Mutations in a minibinder against a thioredoxin-like fold protein

The target is a thioredoxin-like fold domain-containing protein from Candidatus Saccharibacteria.

Target sequence, possibly a single domain: MRVVVVYKQATDYARRVDEFLEDFKRQTGRELETLDPDTREGSGFAQTYDVVEYPTIIAISDDGQIQNQWKGLPLPTLSEVSYYV

Starting binder sequence: SVVDRAVRFARRNLRRRPRTVRMVERIAARVRELKGRPLTGEQRRAVDRIENVLRVLLKYAPGNPKFWARVSAILLRRAEAI

Backbone model:
Amino acid sequence: MRVVVVYKQATDYARRVDEFLEDFKRQTGRELETLDPDTREGSGFAQTYDVVEYPTIIAISDDGQIQNQWKGLPLPTLSEVSYYV
Amino acid sequence: SVVDRAVRFARRNLRRRPRTVRMVERIAARVRELKGRPLTGEQRRAVDRIENVLRVLLKYAPGNPKFWARVSAILLRRAEAI
């Protein structure tokens, strides 16, 4: 199981995402994978999984199936996301 | 190349979905054809986007044959439109 956070740094929401990621690491000891949709890998991911709203958090099984997805703001709780790690 | 990897993957791992394998083969053939000629910037970016999606399928969804089928149908239409 993996959780991927798709977001862009130079945006008005990015500080909330960065704070979420820091809090997540502090509470769980885990770092979530992040992808910028303006990069090669991030744009491919967004196209493949039809990510059109940012930020988006997606929990994906080992075979690539979406298990849960949180689109836009507000961000989910740390507990909701930590369930998938 | 990523299209060669995608064809090899599909032939080995999607054998129960021969239509999907054929779609991946057709995507690869079209991408190889396009790369053999001069392209506009827009065409080159469109080819790159197709290859990026194939990289994502290989990395994130190697065990999901239904997802490969759905995405390959979309990619084939995109590749044919270039």

All structures described here, and all gains, losses and neutral effects, are computed rather than measured.

The first design changes R to W at position 55, in helix 3 of the binder. The predicted outcome is about the same affinity as the starting sequence, which remains the baseline. R55 lies near the like charge of target R40, whereas W55 only grazes target E41. Removing that repulsion is apparently not enough, at least with tryptophan.

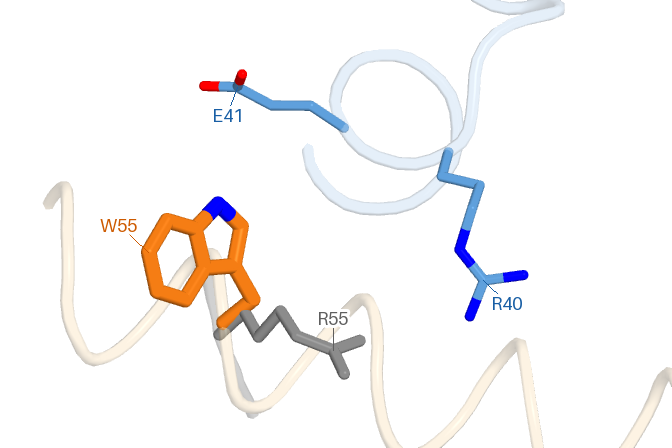
R to W at position 55, with the old side chain gray, the new one orange, and target R40 and E41 blue. These views use one predicted model apiece and draw its polar contacts as dashes; a bond that most other predictions lack is treated as absent in the text.

Per the model, binding after N to D at position 52 and R to E at position 55 moves upward. D52 lies against target R40, as N52 does, and adds a salt bridge to it. E55 removes a nearby positive charge but makes no lasting contact. Better charge matching is the likely reason, although neither mutation is isolated. Both enter the baseline.

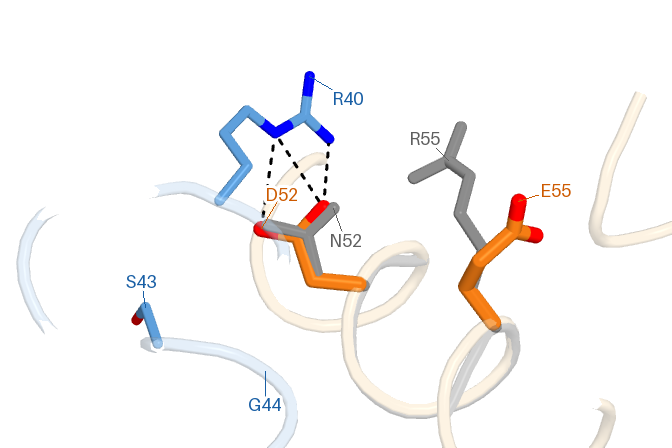
N to D at position 52 and R to E at position 55, with target R40, S43 and G44.

A design with V to E at position 53 and Y to V at position 60 is expected to come out far behind the baseline. Beforehand, V53 rests on target Q47, while Y60 lies against target R2, E33 and F45 and hydrogen bonds to E33 and E41. The variant cannot be placed reliably, so its contacts are unknown. Valine lacks tyrosine's reach and hydroxyl group, but the new charge at 53 may also contribute.

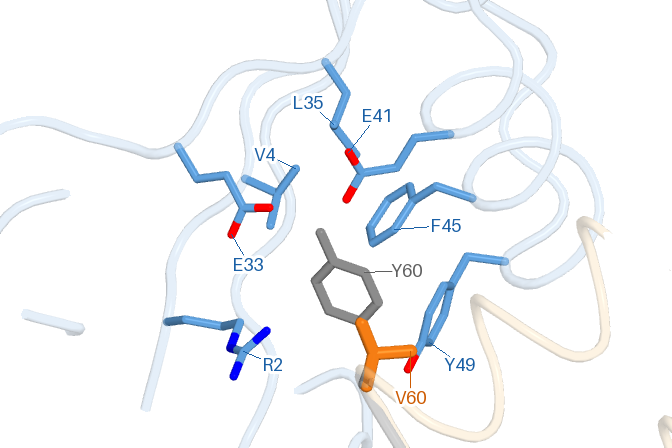
Y to V at position 60, laid onto the earlier pose, with target R2, V4, E33, L35, E41, F45 and Y49.

For D to E at position 48 with F to L at position 67, the predicted outcome is a gain of affinity. E48 stays against target R40 but lacks the salt bridge and backbone hydrogen bond of D48. In helix 4, F67 touches target T48 and Y49, and L67 only Y49. Meanwhile, binder loop residue N64 gains hydrogen bonds to the backbone of target D63 and G64, so a better seated loop may outweigh the losses. The pair is carried forward.

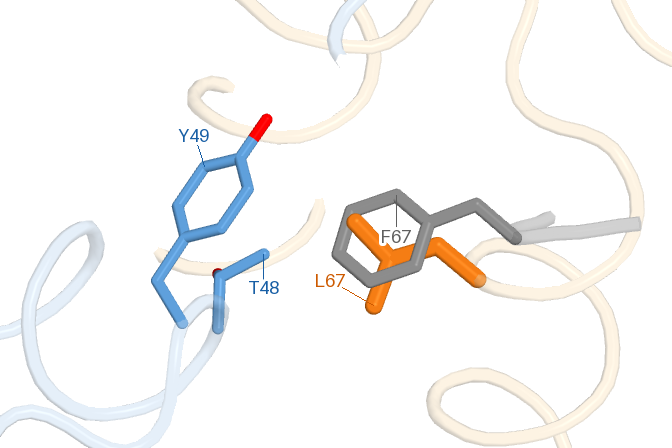
F to L at position 67, with target T48 and Y49.

Modelled binding after D to F at position 52 and R to K at position 78 moves sharply downward. In the baseline, D52 pairs with target R40, and R78 in helix 4 hydrogen bonds to target Q47. Phenylalanine cannot form a salt bridge, and lysine has less reach than arginine. Either could matter, but the variant has no dependable bound structure in which to check.

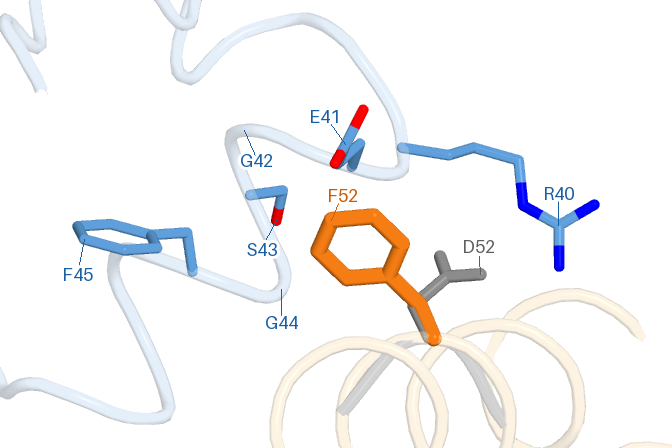
D to F at position 52, laid onto the earlier pose, with target residues R40 through F45.

If D to N at position 52 and Y to H at position 60 are tested together, the design is predicted to fall far behind the baseline. N52 still touches target R40 but loses the salt bridge. H60 touches target F45 and makes backbone hydrogen bonds with R2 and Y49, yet lacks the tyrosine's bonds to E33 and E41. These modest chemical changes thus remove polar contacts at both sites, which probably explains the loss.

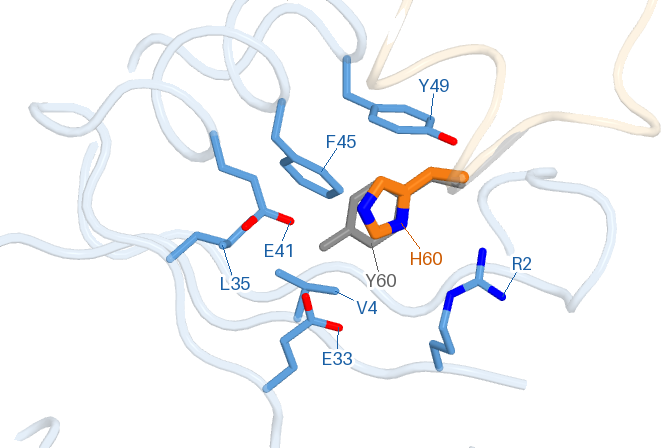
Y to H at position 60, with target R2, V4, E33, L35, E41, F45 and Y49.

The next design changes G to N at position 63, in the loop between helices 3 and 4. The prediction is a loss of affinity. G63 shares a backbone hydrogen bond with target D63, whereas N63 merely rests against that residue. Glycine's flexibility may allow the backbone shape that this bond needs.

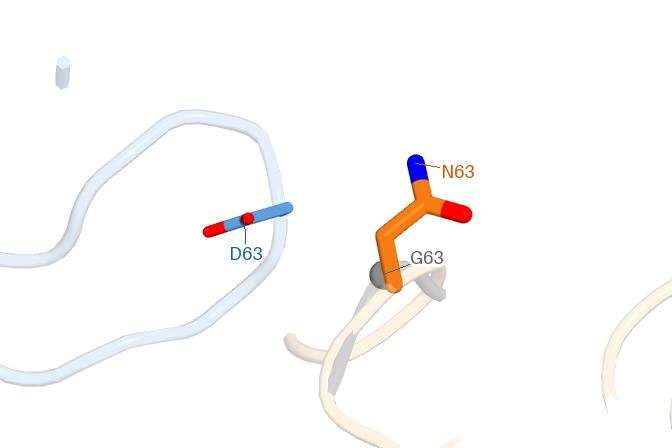
G to N at position 63, with target D63.

According to the model, binding after K to A at position 59 drops far below the baseline. From helix 3, K59 forms salt bridges with target E33 and E41, while A59 only brushes target R2. A long, positive side chain appears important opposite these two acids.

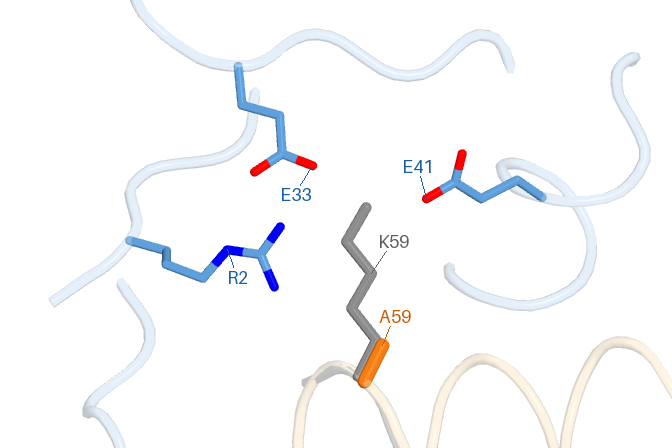
K to A at position 59, with target R2, E33 and E41.

If V to A at position 56 is tested, it is expected to come out ahead of the baseline. V56 in helix 3 meets G44, F45 and T48 on a target helix, and A56 meets only G44. The lost contacts do not explain the gain, though a smaller side chain facing glycine may let the helices fit more comfortably. A56 joins the baseline.

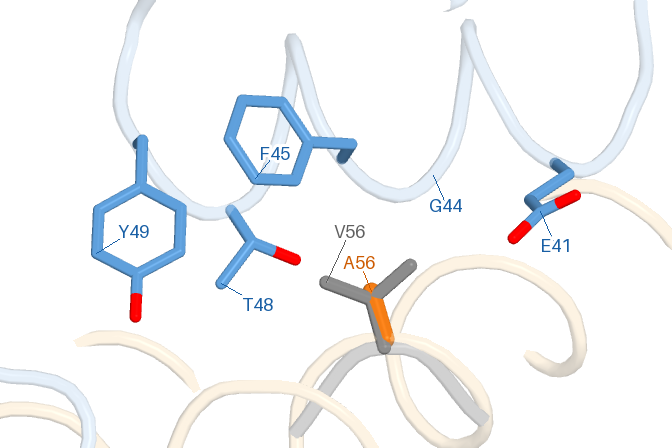
V to A at position 56, with target E41, G44, F45, T48 and Y49.

For V to Q at position 53 with A to Q at position 56, the predicted outcome is a large loss of affinity. V53 and A56 sit against target Q47 and G44 respectively, but how the variant docks is uncertain. Crowding at 56 would fit the advantage of alanine over valine, although the effect of Q53 cannot be separated.

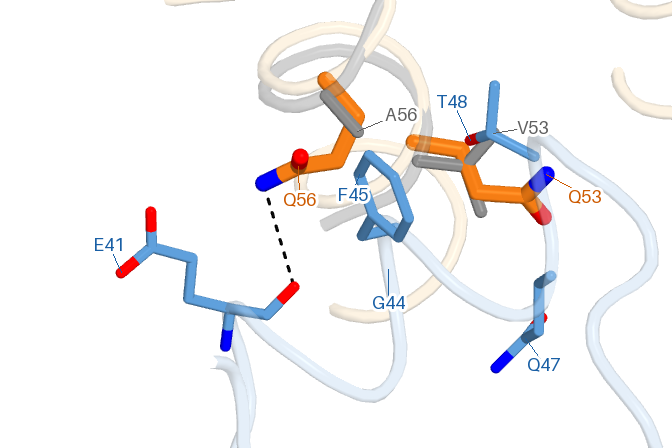
V to Q at position 53 and A to Q at position 56, with target E41, G44, F45, Q47 and T48.

Computed binding after K to H at position 59 moves downward. The salt bridges to target E33 and E41 give way to a hydrogen bond with target R2. Histidine is shorter than lysine and mostly neutral, but its new bond may explain why it costs less than alanine.

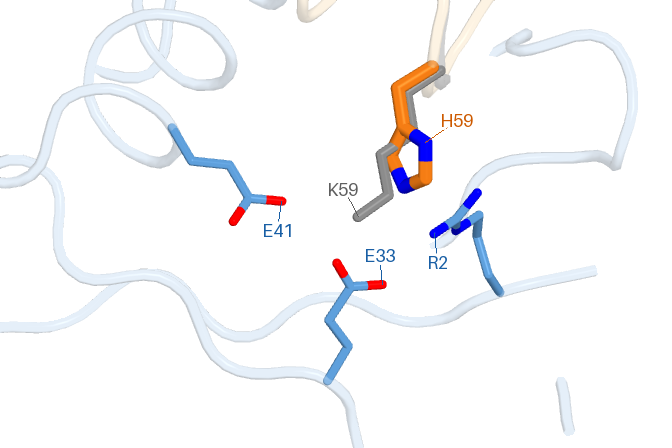
K to H at position 59, with target R2, E33 and E41.

A design with R to K at position 49 and L to Y at position 67 is predicted to trail the baseline by a wide margin. Either residue at binder position 49 only skims target Q47, and Y67, like L67, contacts target Y49. Elsewhere, binder E48 gains a backbone hydrogen bond with target R40, while binder G63 loses its bond to target D63. The bulkier ring may disturb the loop, consistent with the extra loop bonds seen when leucine replaces phenylalanine, but position 67 is never changed alone.

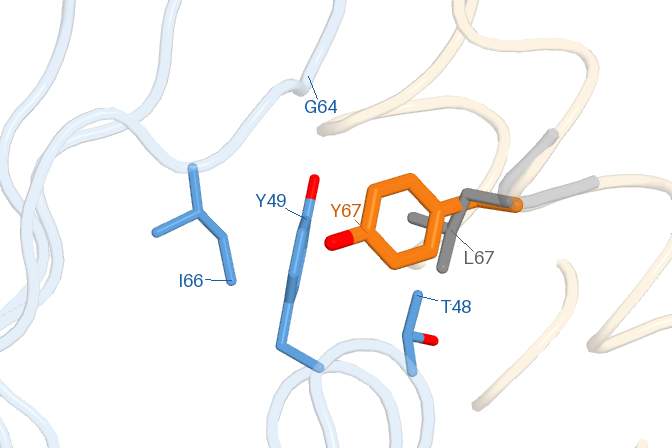
L to Y at position 67, with target T48, Y49, G64 and I66.

With K to R at position 66, the predicted outcome is essentially no change in affinity. Neither side chain at this helix 4 position makes persistent contact with the target, and the charge is conserved. The baseline keeps K66.

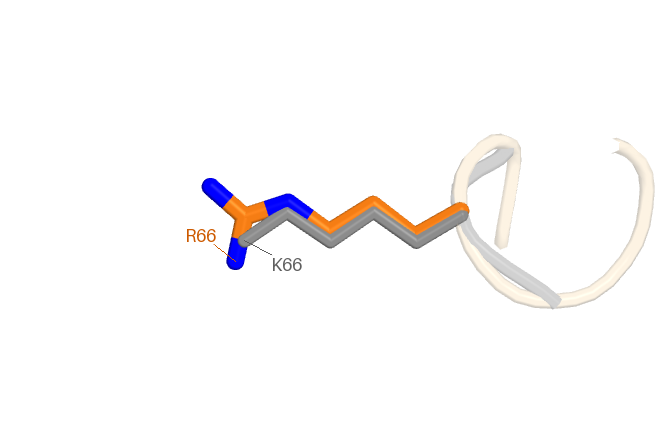
K to R at position 66, with no target residue close enough to draw.

Per the model, binding after E to F at position 51 and R to K at position 70 falls steeply. E51 forms a salt bridge with target R40 and R70 lightly touches target T48, whereas neither replacement holds a contact. The salt bridge seems the more substantial loss, though the two effects are not separated.

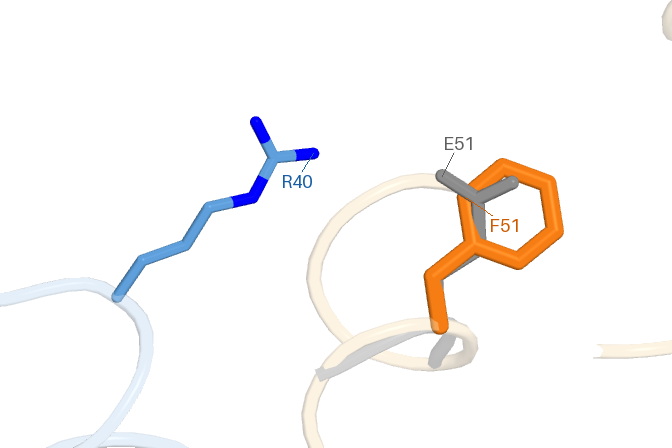
E to F at position 51, with target R40.

If E to R at position 48 and N to S at position 64 are tested, the design is expected to finish far behind the baseline. R48 still lies against target R40, now bringing like charges together, and binder E51 loses its salt bridge there. S64 keeps the backbone bond to target D63 but lacks the hydrogen bond and packing of N64 with target G64. Repulsion and a looser loop may both contribute.

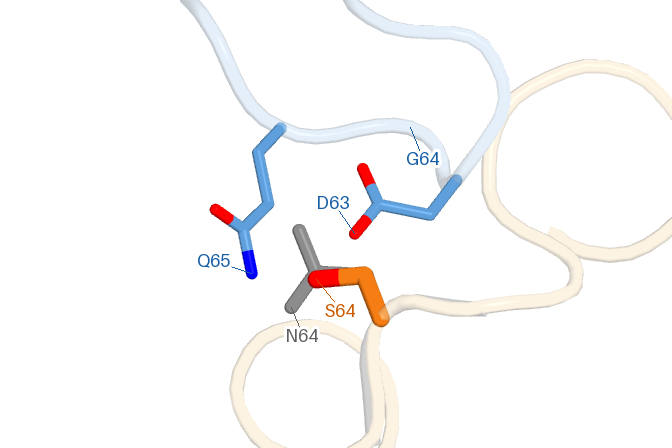
N to S at position 64, with target D63, G64 and Q65.

For V to K at position 71, in helix 4, the predicted outcome is a gain of affinity. V71 scarcely reaches target T48. K71 lies against it, hydrogen bonds to the backbone of target Q47 and forms a salt bridge with target D50. Binder R70 now also pairs with D50, and binder E48 gains a backbone hydrogen bond with target R40. Lysine's length and charge seem to suit this acidic site, and the mutation is kept.

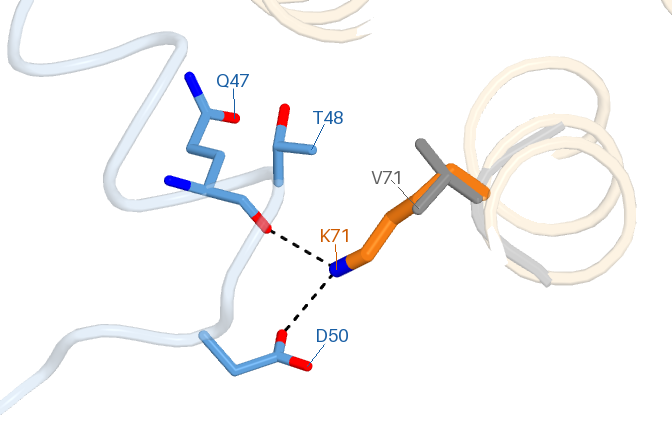
V to K at position 71, with target Q47, T48 and D50.

This design is the best overall, with a confidently modelled interface and far better predicted binding than the start. It carries the new residues E48, D52, E55, A56, L67 and K71.

Final binder sequence: SVVDRAVRFARRNLRRRPRTVRMVERIAARVRELKGRPLTGEQRRAVERIEDVLEALLKYAPGNPKLWARKSAILLRRAEAI

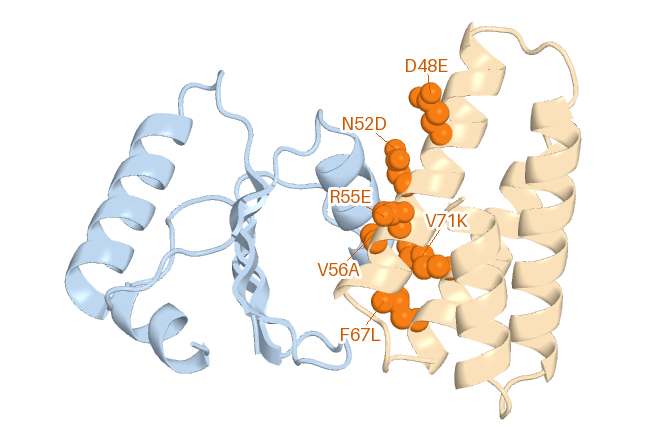
The final complex, with the target pale blue, the binder pale orange, and side chains that differ from the start as orange spheres.

The predictions favor a binder whose helix 3 matches the target's local charges: acids at 48, 51 and 52 around target R40, and lysine at 59 facing target E33 and E41. The same helix does best with a small alanine at 56 opposite target G44 and tyrosine at 60, which packs against target F45 and Y49 and hydrogen bonds to E33 and E41. Binder V53 and L57 add packing against target Q47 and T48. In the loop, glycine at 63 and asparagine at 64 engage the target backbone. In helix 4, the favored design places leucine at 67 against target Y49, long basic residues at 70 and 71 toward target D50, and arginine at 78 toward target Q47.

Single mutations argue against removing the charge at 59 or replacing glycine at 63 with asparagine. Less firmly, because the mutations come in pairs, the predictions disfavor basic or aromatic replacements for the acids at 48, 51 and 52, longer polar residues at 53 and 56, smaller residues at 60, and an aromatic ring at 67.